The target is a bacterial PTS sugar transporter subunit IIA, or possibly one domain of it: MNDISELLDKRAIKVRLKSRRKREVIEELVSLLSGMGKVEAPGKVVEELLKREKISSTGIGGGIAIPHVLSDFVRQTTMAFGRSEEGIQFDAMDKQPVYLFFLLLGPKGHQSEHLKLLSKLSRLLKHEQFVKALLKAETTDEVLSIIKEQE

The starting design is an 86-residue minibinder: MKEIIEKIFDELEKELEKIINEFLDKNIPPIKEAFKKLIKEEGKEGGVAYTEDEIEQLFQDFLFRLILKVFSLFRIISKIILKKFQ

Two binder helices cover a site built around the target's helical stretch from Gln111 to Lys126, which mixes leucines and serines with positive charges. Next to it lie the target's Ile60, Ile66 and His68, with Arg52 and Ile55 at one edge. All structures and binding changes here are computed, and none has been checked by experiment. Each round mutates the working design, the best so far, and is compared with it.

What do lysine 14 to arginine, glutamine 60 to isoleucine and phenylalanine 74 to arginine do? Computed binding holds steady, so the starting design stays. Binder Ile60 adds the target's Leu70 and Gln111 to its Leu115 contact, but binder Glu13 lets go of the target's His127. Gains and losses may cancel.

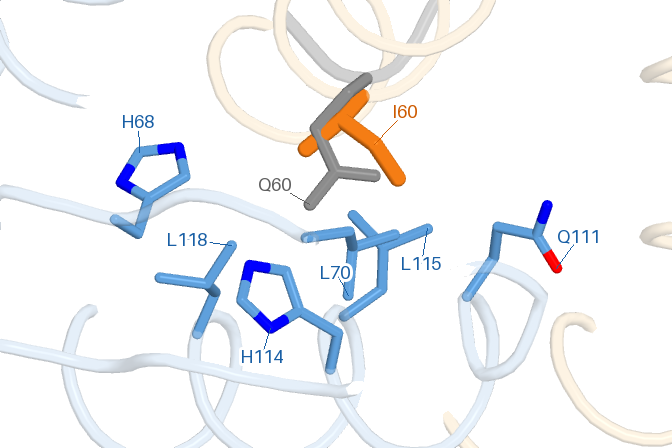
Glutamine 60 to isoleucine near the target's Leu70, Gln111 and Leu115, with the old side chain gray, the new one orange and target residues blue. Only one of the repeated predictions is pictured each time, with dashes for its possible hydrogen bonds; the text goes by what most predictions agree on, which may be fewer bonds.

How about leucine 24 to glutamine, phenylalanine 59 to serine and isoleucine 67 to tyrosine? This set comes out behind in the prediction. Binder Leu24 lies against the target's Leu115 and Lys116; glutamine gives up Lys116 for a backbone hydrogen bond to target Ser112. Binder Ser59 loses target Gln111. Reduced nonpolar contact is a plausible cause.

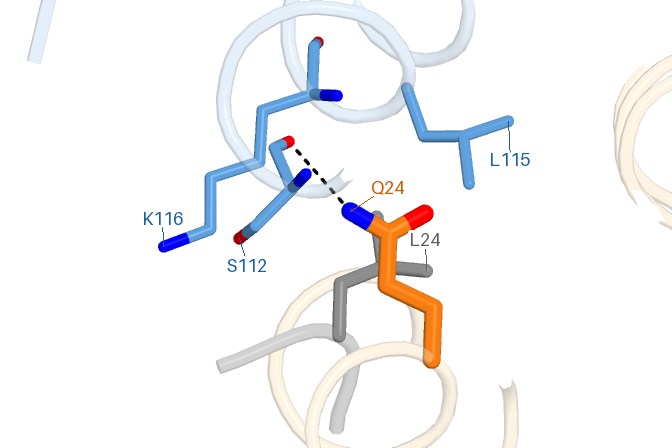
Leucine 24 to glutamine beside the target's Ser112, Leu115 and Lys116.

And asparagine 27 to tyrosine, aspartate 61 to threonine and arginine 75 to lysine? Predicted binding is about level, and the working design stands. Binder Thr61 trades a salt bridge with the target's Arg52 for a hydrogen bond, while binder Lys75 only grazes the target's Lys126 and His127. The contacts don't explain why these losses cost so little.

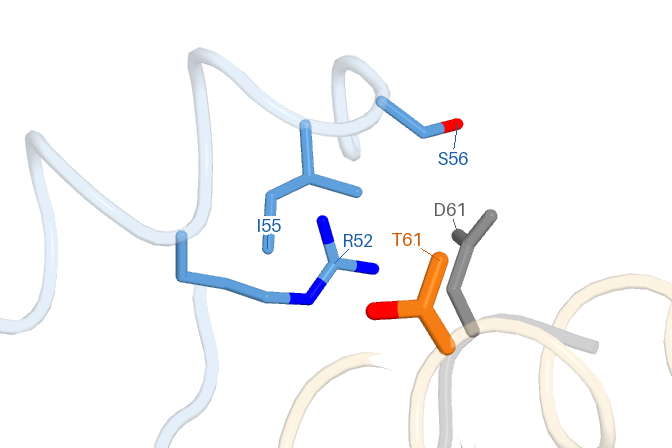
Aspartate 61 to threonine near the target's Arg52, Ile55 and Ser56.

What follows from aspartate 61 to asparagine, phenylalanine 64 to arginine and arginine 65 to phenylalanine? Computed binding goes down sharply. Binder Phe64 nestles among the target's Ile60, Ile66, His68 and Leu118. Arginine keeps only Ile66 and His68 and brings positive charge near target Arg52, just as binder position 61 loses its negative charge. Binder Phe65 also forfeits hydrogen bonds to the target's Ser56 and Ser57.

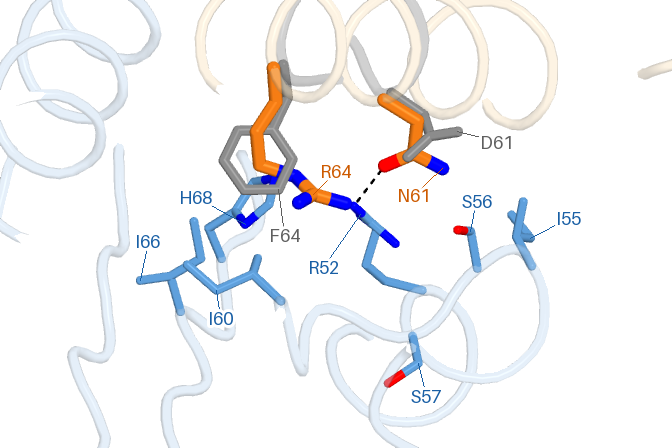
Phenylalanine 64 to arginine and aspartate 61 to asparagine near the target's Arg52, Ile60, Ile66 and His68.

How do glutamate 13 to histidine, leucine 24 to alanine and leucine 63 to glutamate fare? They are computed to be strongly unfavorable. Binder His13 loses the target's His127, Ala24 scarcely reaches target Leu115, and Glu63 sets a charge against that same leucine. Stripping its nonpolar cover probably hurts.

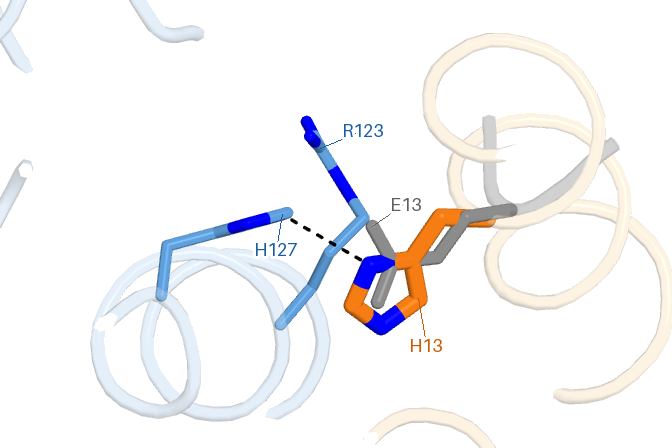
Glutamate 13 to histidine beside the target's Arg123 and His127.

What about glutamate 11 to alanine, isoleucine 55 to leucine and leucine 73 to glutamine? The prediction hardly moves, and they are not kept. None of these binder positions touches the target consistently, before or after.

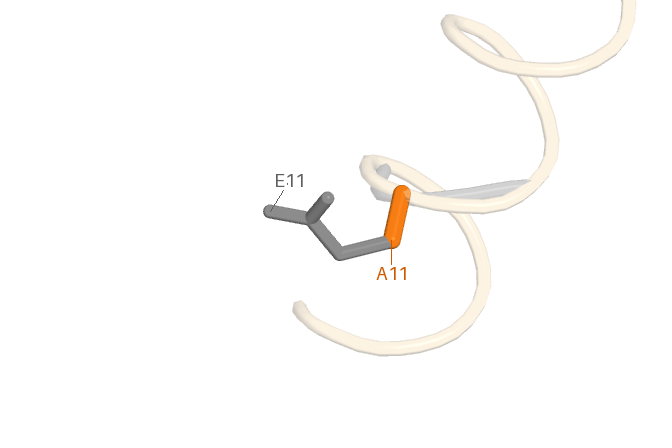
Glutamate 11 to alanine, with no target residue close enough to draw.

What happens with glutamate 13 to tryptophan, asparagine 21 to glutamine and phenylalanine 59 to tyrosine? The design is predicted to bind much more weakly. Binder Trp13 rests on the target's Arg123 and Lys126 but drops the His127 hydrogen bond, and binder Tyr59 leaves target Gln111. Binder Glu17 also loses its salt bridge to target Lys120. Binder Gln21's new backbone bond to target Lys116 apparently cannot compensate.

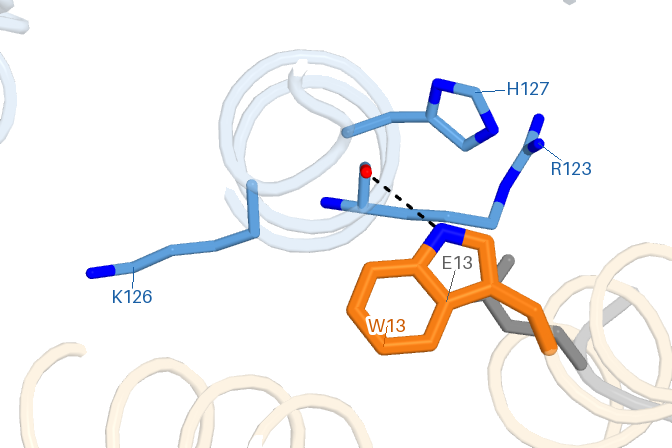
Glutamate 13 to tryptophan near the target's Arg123, Lys126 and His127.

Where do aspartate 25 to glutamate, phenylalanine 64 to leucine and arginine 75 to asparagine lead? They come out far behind in the prediction. Binder Leu64 reaches only the target's Leu118, suggesting that this pocket needs a larger nonpolar side chain. Binder Glu25 and Asn75 also shed hydrogen bonds, so the cost may be shared.

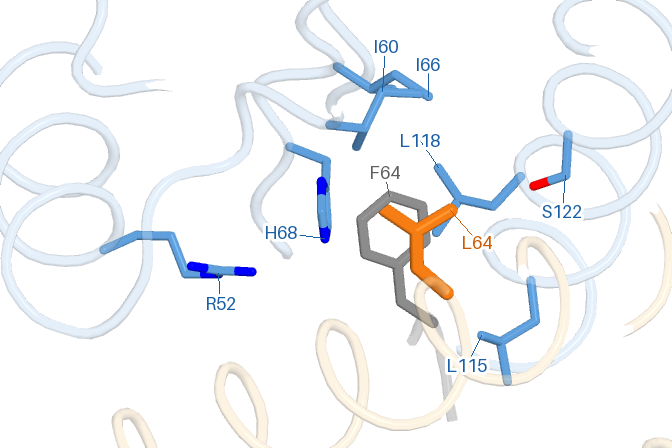
Phenylalanine 64 to leucine among the target's Ile60, Ile66, His68 and Leu118.

How does the design take glutamate 17 to methionine, isoleucine 28 to histidine and lysine 79 to isoleucine? They are predicted to diminish binding. Binder Met17 still touches the target's Lys120 and Arg123 but cannot pair with their charges. Binder Ile79 likewise loses a salt bridge to target Glu128, and binder His28 leaves target Ser112.

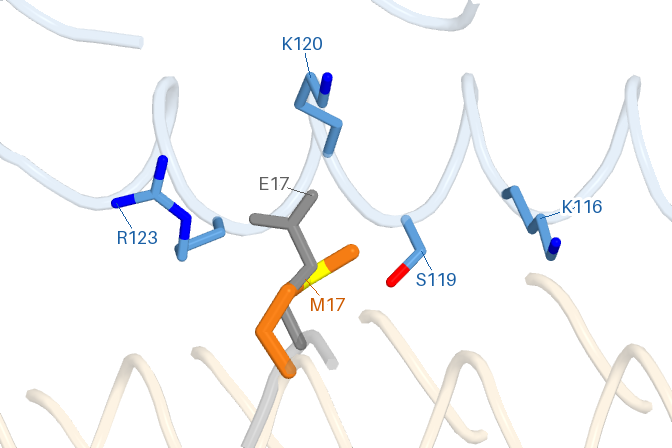
Glutamate 17 to methionine beside the target's Lys120 and Arg123.

What comes of asparagine 27 to tyrosine, isoleucine 28 to leucine and glycine 46 to lysine? Computed binding goes up, and all three enter the working design. Binder Ile28 touches only the target's Ser112, whereas leucine, branching farther from the backbone, also reaches Gln111 and Leu115. That is the likeliest explanation, though Tyr27 and Lys46, which make no lasting target contact, could act through the binder's fold.

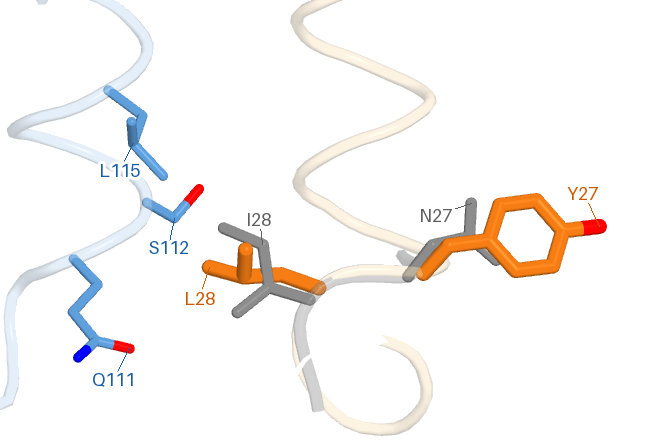
Isoleucine 28 to leucine and asparagine 27 to tyrosine, with the target's Gln111, Ser112 and Leu115.

What about isoleucine 39 to methionine, aspartate 61 to threonine and phenylalanine 74 to arginine? The combination is computed to be unfavorable. Binder Thr61 again gives up the salt bridge to target Arg52. As in the earlier round with Arg74, binder Glu13 releases target His127. Both mutations appeared separately in neutral rounds, so their costs may add up here.

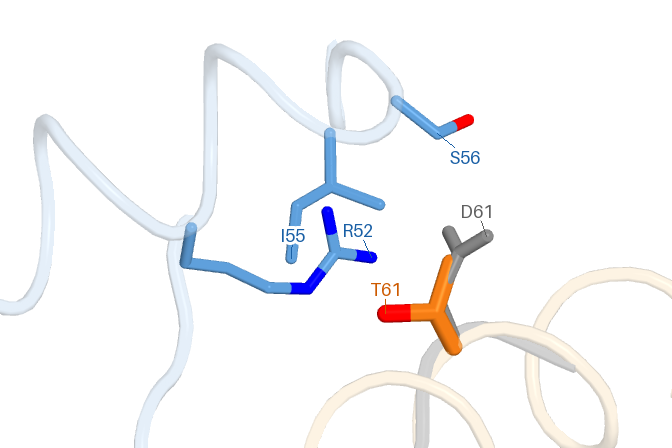
Aspartate 61 to threonine beside the target's Arg52, Ile55 and Ser56.

And lysine 14 to arginine with glutamine 60 to isoleucine and phenylalanine 85 to leucine? These are predicted to boost binding, and all are carried forward. Binder Ile60 spans the target's Leu70, Gln111 and Leu115, a good match for a nonpolar side chain, and binder Glu56 gains contacts nearby. Binder Arg14 hydrogen-bonds to the backbone of the target's Gln150 and Glu151, despite the like charge of target Arg123. Binder Leu85 stays off the interface. The first round's Arg74 may have masked this pair's benefit, but the working design has changed too.

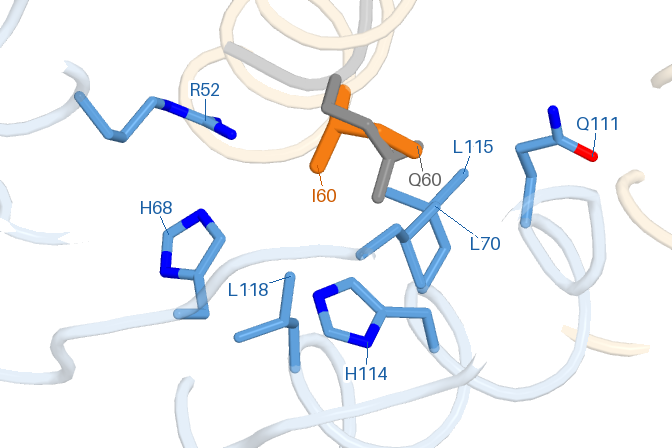
Glutamine 60 to isoleucine among the target's Leu70, Gln111 and Leu115.

How do leucine 28 to phenylalanine, glutamate 54 to aspartate and isoleucine 60 to alanine compare? Predicted binding falls steeply. Binder Ala60 only brushes the target's Leu115, Phe28 loses target Ser112, and binder Glu56 loses its recent gains. A salt bridge from binder Asp54 to target Lys51 seems a poor exchange.

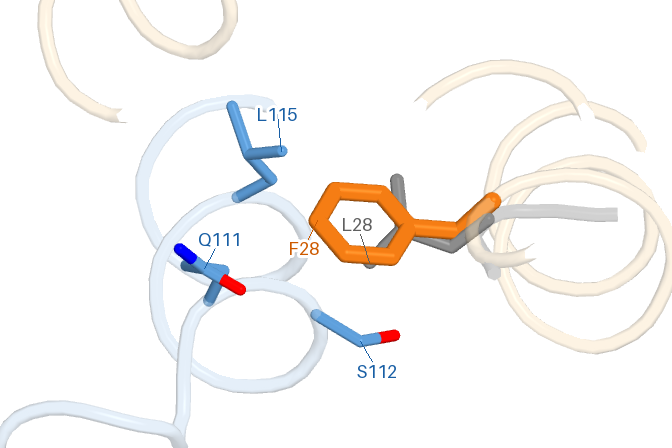
Leucine 28 to phenylalanine near the target's Gln111, Ser112 and Leu115.

What do glutamine 57 to aspartate, isoleucine 60 to phenylalanine and arginine 75 to tryptophan bring? The design is predicted to bind more weakly. Binder Phe60 adds the target's His114, but its bulk may displace binder Glu56, whose contacts again slip. Binder Trp75 loses arginine's hydrogen bond to the target's Lys126 backbone and its salt bridge to Glu128.

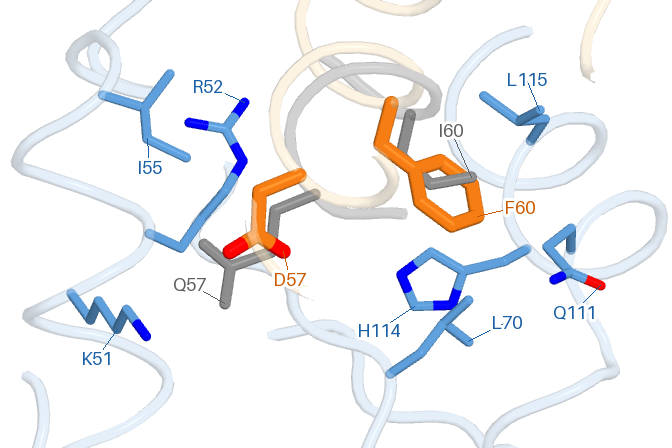
Isoleucine 60 to phenylalanine and glutamine 57 to aspartate near the target's Ile55, Leu70, His114 and Leu115.

What of glutamine 57 to asparagine, arginine 65 to lysine and leucine 68 to glutamate? Computed binding is essentially unchanged, so the working design remains. Binder Glu68 loses the target's Ser122 but pairs with Lys126, and binder Lys65 hydrogen-bonds to target Ser56. These polar gains may balance the lost packing.

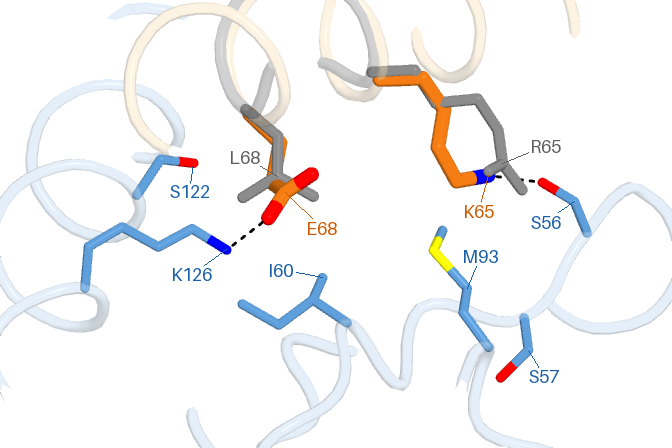
Leucine 68 to glutamate and arginine 65 to lysine near the target's Ser56, Ser122 and Lys126.

What results from glutamate 13 to tyrosine, asparagine 21 to phenylalanine and leucine 24 to glycine? The set is computed to be very unfavorable. Binder Gly24 abandons the target's Leu115 and Lys116 and may loosen its own helix. Binder Tyr13 loses target His127, and the salt bridge from binder Glu17 to target Lys120 breaks.

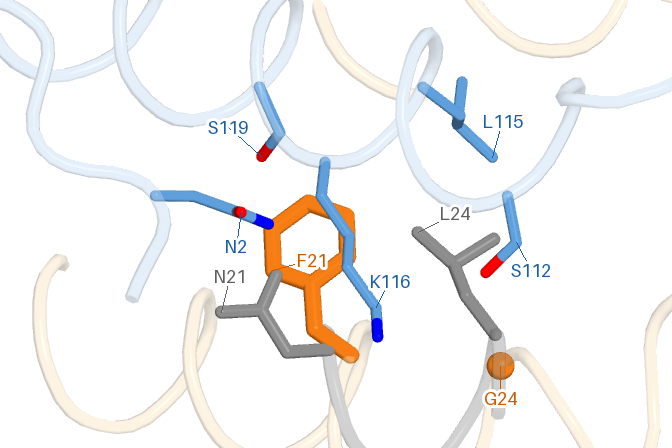
Asparagine 21 to phenylalanine and leucine 24 to glycine near the target's Leu115 and Lys116.

And isoleucine 60 to proline, arginine 65 to isoleucine and isoleucine 67 to leucine? Computed binding drops a long way. Binder Pro60 loses the target's Leu70 and Gln111, and proline tends to distort helices. That could explain why binder Leu24, on the other helix, also leaves the target's Leu115 and Lys116.

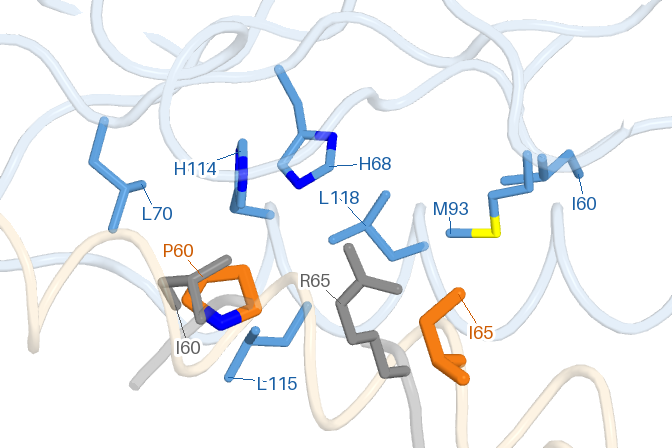
Isoleucine 60 to proline and arginine 65 to isoleucine near the target's Leu70, Met93 and Leu115.

The best design in the prediction carries Arg14, Tyr27, Leu28, Lys46, Ile60 and Leu85, and its modelled interface is confident: MKEIIEKIFDELERELEKIINEFLDKYLPPIKEAFKKLIKEEGKEKGVAYTEDEIEQLFIDFLFRLILKVFSLFRIISKIILKKLQ

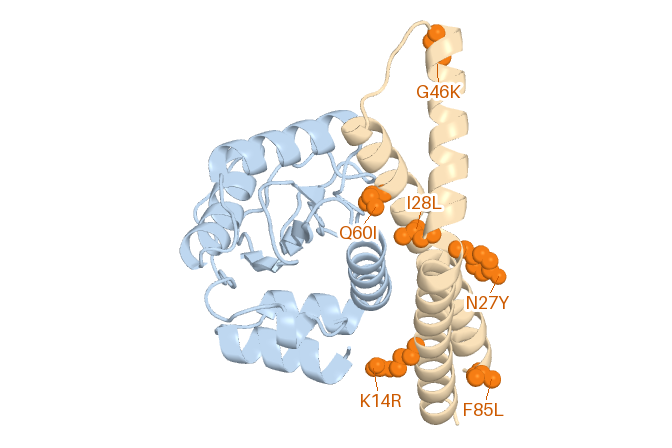
The final complex, with the target pale blue, the binder pale orange and side chains that differ from the start as orange spheres.

What does this target want? Mutations always came in threes, so individual preferences are inferred. The predictions favor medium-sized aliphatic side chains around the target's Leu115, supplied by binder Leu24, Leu28, Ile60 and Leu63. They also favor an aromatic ring, binder Phe64, against the target's Ile60, Ile66, His68 and Leu118.

Around that core they favor complementary charges: binder Glu13 by the target's Arg123 and His127, binder Glu17 with target Lys120 and Arg123, and a long positive side chain at binder position 75 near the target's Glu128. Binder positions 57, 65 and 68 appear to accept some polar substitutions. The changes to avoid are shrinking or charging the core, putting rings at binder positions 13, 28 or 60, and placing glycine or proline in the contacting helices.